# Mutating a minibinder against a putative pre-16S rRNA nuclease

The target is a putative pre-16S rRNA nuclease.

Target sequence: MSQSRVMGIDHGKKRVGLALSDPNCKHAFPLEAVAAKDRFKLLSRLQELVTEHGVGEVVVGLPLTMMGEVGPQAQKAQEFAERLRRKLGEGVSVELWDERLSSAQADRGRGAAVDSKDGTRDMMAAVVILQSFLDRKANR

Starting binder: QLSEAEKEFFRELSERFKKRVEDVPFTNRKDLENLIKIFRKIAKNFPEFRDYLEEIIKLLEKQLEKQ

Structure prediction before any mutation:
Amino acid sequence: MSQSRVMGIDHGKKRVGLALSDPNCKHAFPLEAVAAKDRFKLLSRLQELVTEHGVGEVVVGLPLTMMGEVGPQAQKAQEFAERLRRKLGEGVSVELWDERLSSAQADRGRGAAVDSKDGTRDMMAAVVILQSFLDRKANR
Amino acid sequence: QLSEAEKEFFRELSERFKKRVEDVPFTNRKDLENLIKIFRKIAKNFPEFRDYLEEIIKLLEKQLEKQ
């Protein structure tokens, strides 16, 4: 008996980091990082992964400002989520999730100004976002 | 080269992940296999984290053997 998986997304400036849940939605783990430059290729790759892994729900990190406001990055995440929702259709929900609620977010901020290569940080940011979502759903 | 902040972020995240997996083991064989591959790739790209990641990989391999 298979359950729908949840995908977590960190929409960064240069790359989009992806995380995936196990079938029982207990663990988030890294999946992939995808270049953000070509939006069509990005959305197509995400659709492939959603189908391949049986994803029923997508959670996109919402990077609000320290004051809780929608800044430029949060606006980009909102626009991305809407495009993704349209691409994936009614069979897959897409939600925005406040990144400030993650404890690792504060620690990451101490070095966030220096982007690293190859997308590993982006994937791990997505894991933090997704794990927070999974933990909150499990607790009700 | 990674900054000091990036090294600290990775170390803290890796330690939290290891503890979570120790507390609640994975049960899906394919997920374990894929995750081991991902962590090996990261360890190759970031030798500074190799020891931490190898500890996690050994834990995942033990869980895989129980499948």

Every structure and outcome here comes from computation, with no affinity measured.

## Tyrosine in place of Glu12, isoleucine in place of Phe17

In the binder's first helix, Glu12 forms a salt bridge with target Arg110, and Phe17 grazes target Ala28. Introduce both mutations and what you get is a predicted decline in binding.

The binder shifts its pose. Tyr12 finds no steady partner, while Ile17 rests on target Phe29 and binder Phe9 meets target Val128. The new pose may fit less well, but either mutation could be responsible. The starting binder remains the running best.

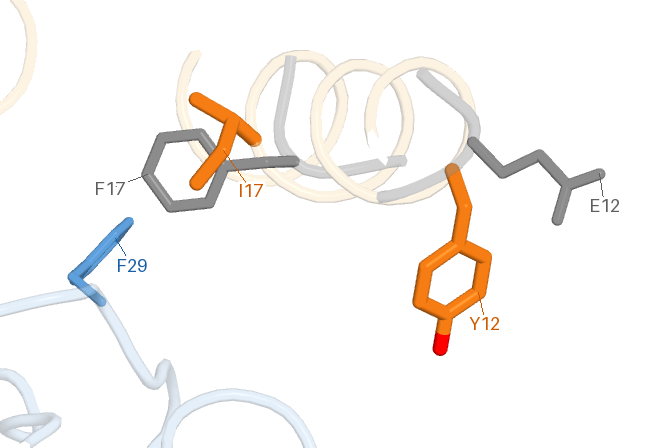
Isoleucine in place of Phe17 and tyrosine in place of Glu12 with target Phe29, the old binder laid onto the new pose (old side chains gray, new ones orange, target residues blue). Dashes in these pictures mark polar contacts in a single prediction; the text counts only contacts that most of the models share.

## Tyrosine in place of Phe10, valine in place of Phe46

Binder Phe10, in the first helix, lies against target Met124, and the loop residue Phe46 against target Lys117 and Thr120. Should the binder carry both mutations, its predicted affinity will rise.

Tyr10 only brushes target Thr120, Arg121 and Met124, and Val46 keeps Thr120. Binder Ile42 gains target Pro30 and Met123, and binder Glu6 gains target Gly111, though binder Leu35 leaves Pro30. A smaller loop residue may let the second helix settle differently, but the two effects cannot be separated. Both mutations are carried forward.

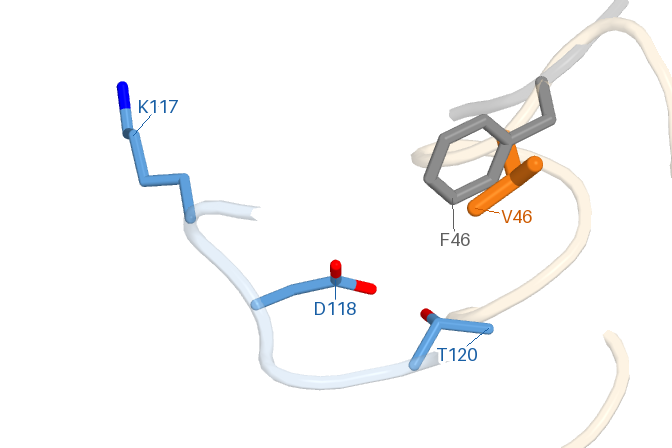
Valine in place of Phe46, with target Lys117, Asp118 and Thr120.

## Tyrosine in place of Phe49

Binder Phe49 sits in a loop and touches target Met124. Tyrosine here is a predicted loss for binding.

Tyr49 contacts target Val114 and Thr120 instead. Farther off, binder Phe17 loses target Pro30, and binder Arg20 trades target Ala28 and Phe29 for a salt bridge with Asp135. The added hydroxyl may suit the nonpolar methionine poorly, displacing the ring and disturbing the wider interface. Phe49 stays.

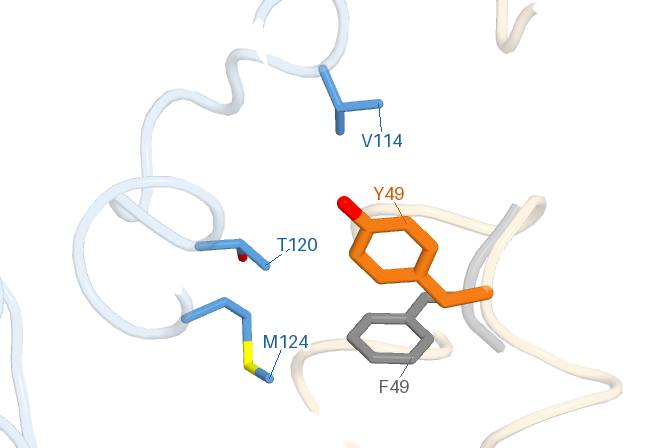
Tyrosine in place of Phe49, with target Val114, Thr120 and Met124.

## Glutamine in place of Leu13

Binder Leu13, in the first helix, rests on target Met124. With glutamine applied, binding is predicted to be enhanced.

Gln13 makes only glancing contact with target Asp107, Val127 and Val128. Binder Phe9 gains target Val128 and binder Lys30 forms a salt bridge with target Glu52, while binder Glu6 leaves target Gly111. Glutamine's own contacts do not explain the gain, which may come from these adjustments elsewhere. This mutant becomes the running best.

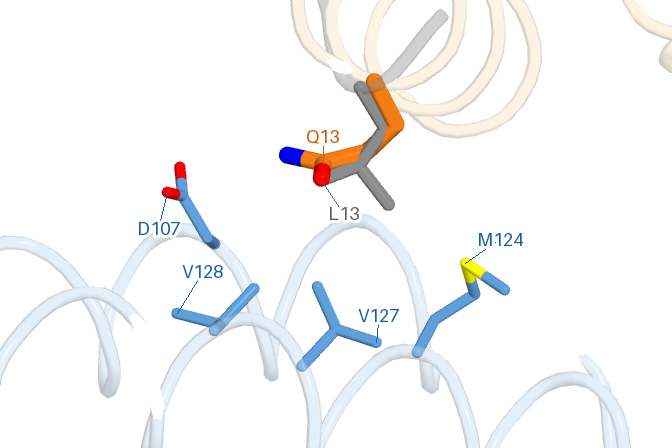
Glutamine in place of Leu13, with target Asp107, Met124, Val127 and Val128.

## Phenylalanine in place of Leu53

Leu53, in the binder's third helix, has no lasting contact with the target. Status of phenylalanine here: predicted affinity improved over the running best.

Phe53 reaches target Met124. Binder Phe39 also gains target Phe29, while binder Val46 lets go of target Thr120. The larger ring probably spans a gap that leucine cannot, and methionine's flexible, sulfur-containing side chain is a good partner for an aromatic face. Phe53 is kept.

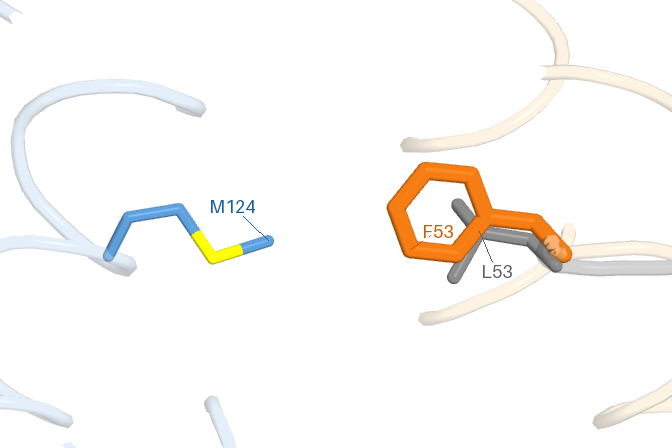
Phenylalanine in place of Leu53, with target Met124.

## Glutamine in place of Phe17, valine in place of Ile38

Binder Phe17 now nestles among target Phe29, Pro30, Met124 and Val127, while Ile38, in the second helix, covers target Pro30 and Leu31. Together, the mutations are predicted to make the binder bind better.

Gln17 stays against Phe29 and hydrogen-bonds to the backbone of target Ala28, a bond that binder Arg20 gives up. Val38 keeps both of isoleucine's partners. Binder Tyr10 loses target Met124, and binder Phe39 loses Phe29. An amide can satisfy a strand's exposed backbone as phenylalanine or isoleucine cannot, which may help, although valine could share the credit. Both mutations join the running best.

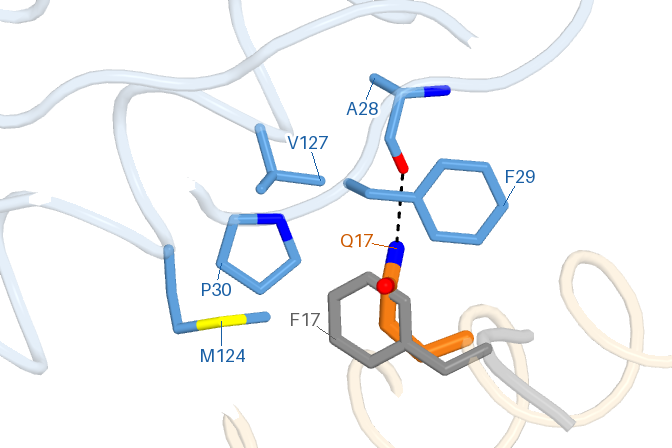
Glutamine in place of Phe17, with target Ala28, Phe29, Pro30, Met124 and Val127.

## Proline in place of Gln13, alanine in place of Asp31

Binder Gln13 by now lies against target Met124, and Asp31, in the second helix, forms a salt bridge with target Arg5. Introduce this pair and what you get is a steep decline in predicted binding.

The mutant cannot be placed on the target with confidence. Proline lacks the backbone hydrogen that a helix needs and may kink it, while alanine removes the charge facing Arg5. Either could account for the result, and neither is kept.

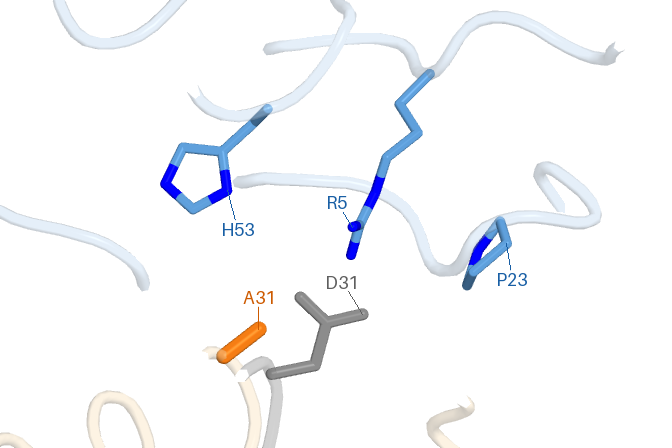
Alanine in place of Asp31, the mutant laid onto the earlier design's pose, with target Arg5, Pro23 and His53.

## Glutamine in place of Glu12

Binder Glu12 still pairs with target Arg110. Should the binder carry glutamine here, its predicted affinity will hold about steady.

Gln12 has no consistent target contact, and binder Val46 regains target Thr120. The salt bridge appears dispensable, perhaps because water competes for both charges. The running best keeps Glu12.

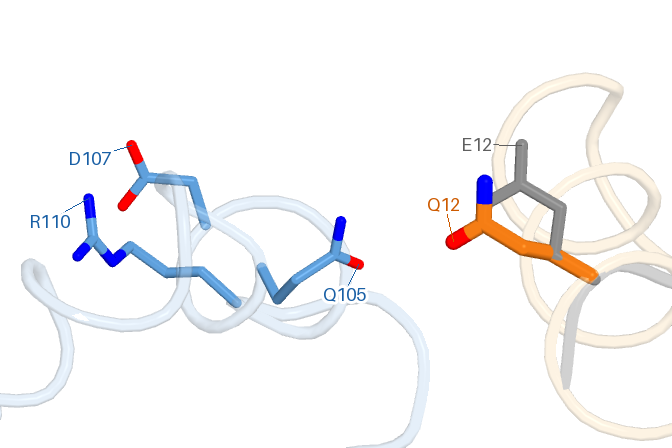
Glutamine in place of Glu12, with target Gln105, Asp107 and Arg110.

## Isoleucine in place of Phe9, glutamine in place of Glu12

Binder Phe9, in the first helix, spans target Asp107 and Met124, and Glu12 pairs with target Arg110. This combination is a predicted loss for binding.

Ile9 retains only Asp107, and Gln12 again loses the salt bridge. Binder Val46 regains target Thr120, while binder Asn45 loses its hydrogen bond to that residue. Since Gln12 alone changes little, isoleucine is the likely cause, perhaps because it is too short to reach Met124. Both mutations are dropped.

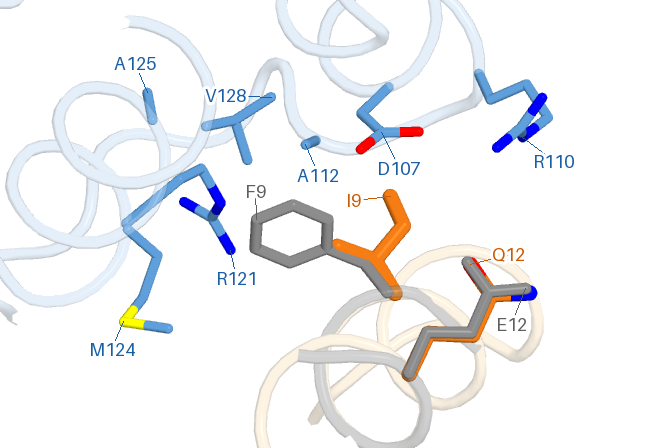
Isoleucine in place of Phe9 and glutamine in place of Glu12, with target residues including Asp107, Arg110 and Met124.

## Glycine in place of Ala5

Binder Ala5, early in the first helix, touches target Arg110. With glycine applied, predicted binding is roughly maintained.

Gly5 hardly meets the arginine, so the lost methyl group seems to contribute little. The running best is unchanged.

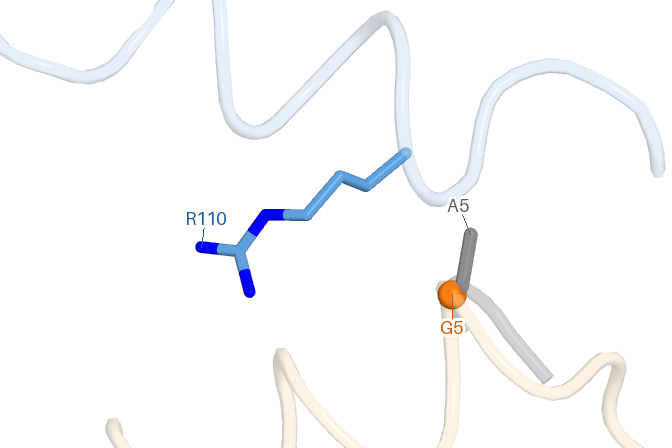
Glycine in place of Ala5, with target Arg110.

## Aspartate in place of Glu12, histidine in place of Arg20

Binder Glu12 pairs with target Arg110. Farther along the helix, Arg20 lies against target His27, Phe29 and Gln131, hydrogen-bonding to the last. Status of this pair: predicted affinity about level with the running best.

The shorter Asp12 loses the salt bridge. His20 leaves Gln131 but keeps His27 and Phe29 and hydrogen-bonds to His27, while binder Val21 loses Phe29. One polar bond may be standing in for another. Neither mutation is adopted.

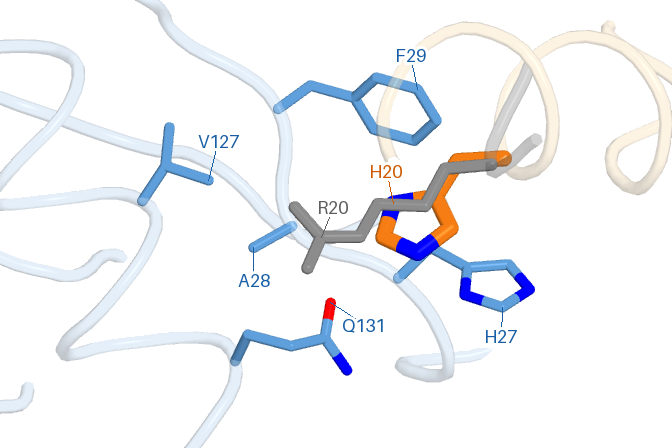
Histidine in place of Arg20, with target His27, Ala28, Phe29, Val127 and Gln131.

## Tyrosine in place of Phe9, glutamate in place of Lys30

Binder Phe9 contacts target Asp107 and Met124, and Lys30, in the second helix, forms a salt bridge with target Glu52. These mutations are predicted to make the binder bind far worse.

No reliable bound arrangement emerges. Glu30 would set a negative charge opposite Glu52, and the hydroxyl of Tyr9 may not fit where the plain ring sits. Their shares are unknown, and both are discarded.

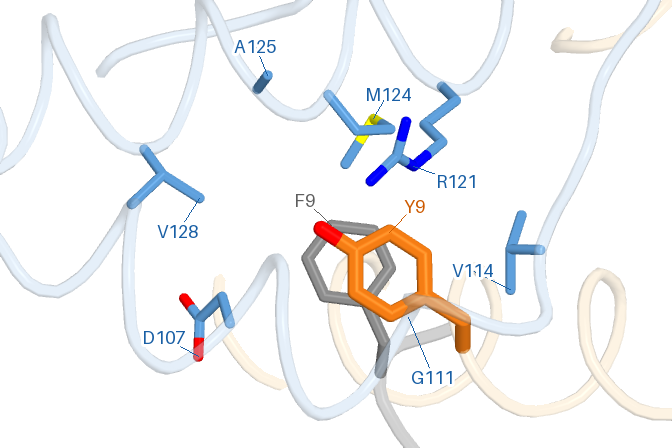
Tyrosine in place of Phe9, with target residues including Asp107, Arg121 and Met124.

## Methionine in place of Arg20, isoleucine in place of Asn45

Binder Arg20 touches target His27 and Phe29 and hydrogen-bonds to Gln131. Asn45, ending the second helix, hydrogen-bonds to target Asp118 and Thr120. Introduce both mutations and what you get is a large predicted decline in binding.

Met20 still touches all three of arginine's partners, and Ile45 touches Asp118, but neither side chain makes hydrogen bonds. Covering polar target groups without bonding to them is a plausible cost at either site. Arg20 and Asn45 stay.

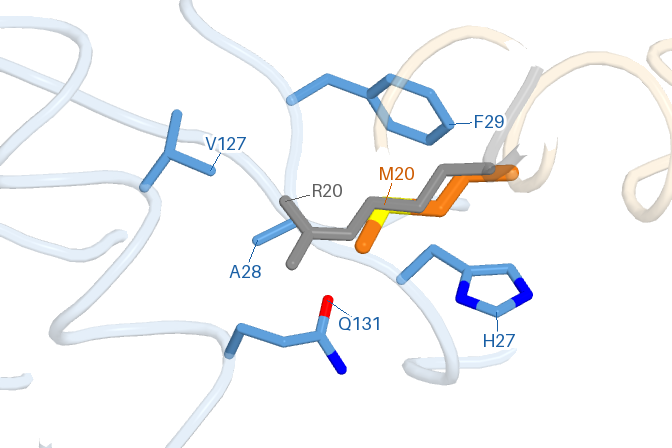
Methionine in place of Arg20, with target His27, Ala28, Phe29, Val127 and Gln131.

## Phenylalanine in place of Tyr10, isoleucine in place of Val21

In the binder's first helix, Tyr10 rests on target Thr120 and Val21 on target Phe29. Should the binder carry both mutations, its predicted affinity will fall.

Both contacts survive, and Phe10 adds target Val114. The binder loop after position 21 changes partners: Val24 and Phe26 gain target Lys26 and Asp22, respectively, while binder Asp23 loses its packing on target His27 and Val24 leaves Phe29. The bulkier isoleucine may nudge this loop, or the missing hydroxyl may matter. The contacts do not settle which, and neither mutation is kept.

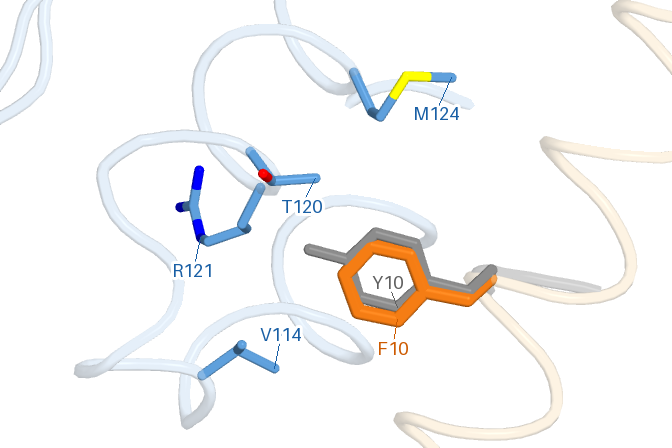
Phenylalanine in place of Tyr10, with target Val114, Thr120, Arg121 and Met124.

## Arginine in place of Lys30

Binder Lys30 pairs with target Glu52. Arginine here is predicted to be roughly binding-neutral.

Arg30 keeps the positive charge but forms no stable contact. This salt bridge therefore seems optional, although reversing the charge could still be costly. Lys30 remains.

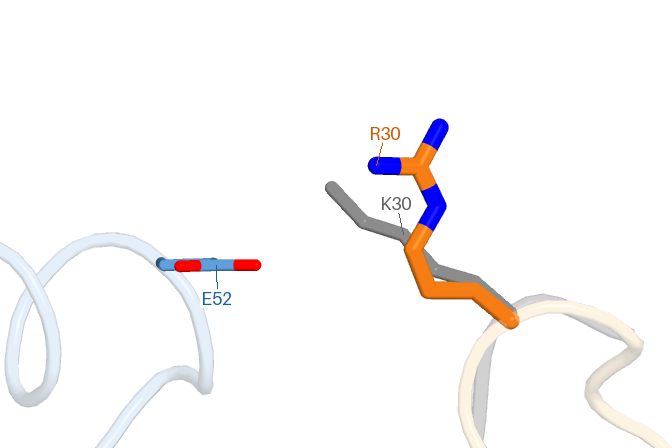
Arginine in place of Lys30, with target Glu52.

## Leucine in place of Phe9

Binder Phe9 lies across target Asp107 and Met124. With leucine applied, predicted binding is reduced.

Leu9 touches Asp107 and target Arg110 but, like isoleucine, misses Met124. This single mutation suggests that hydrophobicity alone is insufficient and that the ring's reach matters. Phe9 stays.

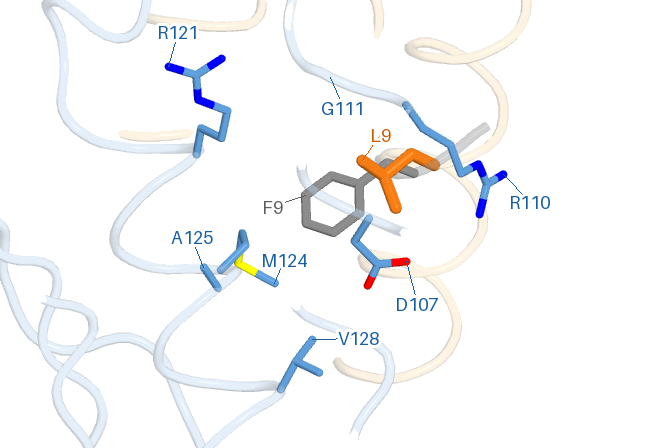
Leucine in place of Phe9, with target residues including Asp107, Arg110 and Met124.

## What this target wants from a binder

The best design overall carries Tyr10, Gln13, Gln17, Val38, Val46 and Phe53. It has a confidently modelled interface and is predicted to bind far better than the starting binder.

Final binder: QLSEAEKEFYREQSERQKKRVEDVPFTNRKDLENLIKVFRKIAKNVPEFRDYFEEIIKLLEKQLEKQ

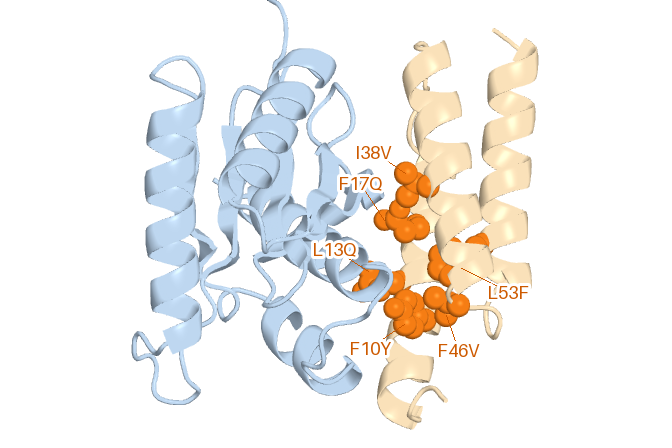
The final complex, with the target pale blue, the binder pale orange and the side chains that differ from the start as orange spheres.

Around target Met124, the predictions favor phenylalanine at binder positions 9, 49 and 53, each supported by a single mutation, although only Phe9 keeps a steady contact there in the final model. At binder position 13 they prefer glutamine to leucine.

The target strand bearing Phe29, Pro30 and Leu31 is covered by nonpolar binder residues: Val21, Val24, Phe26, Leu35, Val38, Phe39 and Ile42. Alongside them, the predictions favor designs with hydrogen-bonding side chains at binder position 17 for the target's Ala28 backbone, at 20 for target Gln131 or His27, and at 45 for target Asp118 and Thr120. That evidence comes from paired mutations, as does the support for binder Tyr10, Val38, Val46 and the Asp31 salt bridge to target Arg5. Binder Ala5 and the salt bridges from Glu12 and Lys30 appear to matter little.

The predictions argue against smaller aliphatic residues at binder position 9 and tyrosine at 49. The steepest predicted losses come with three pairs: helical Pro13 with Ala31, Tyr9 with the charge-reversed Glu30, and nonpolar side chains at both 20 and 45.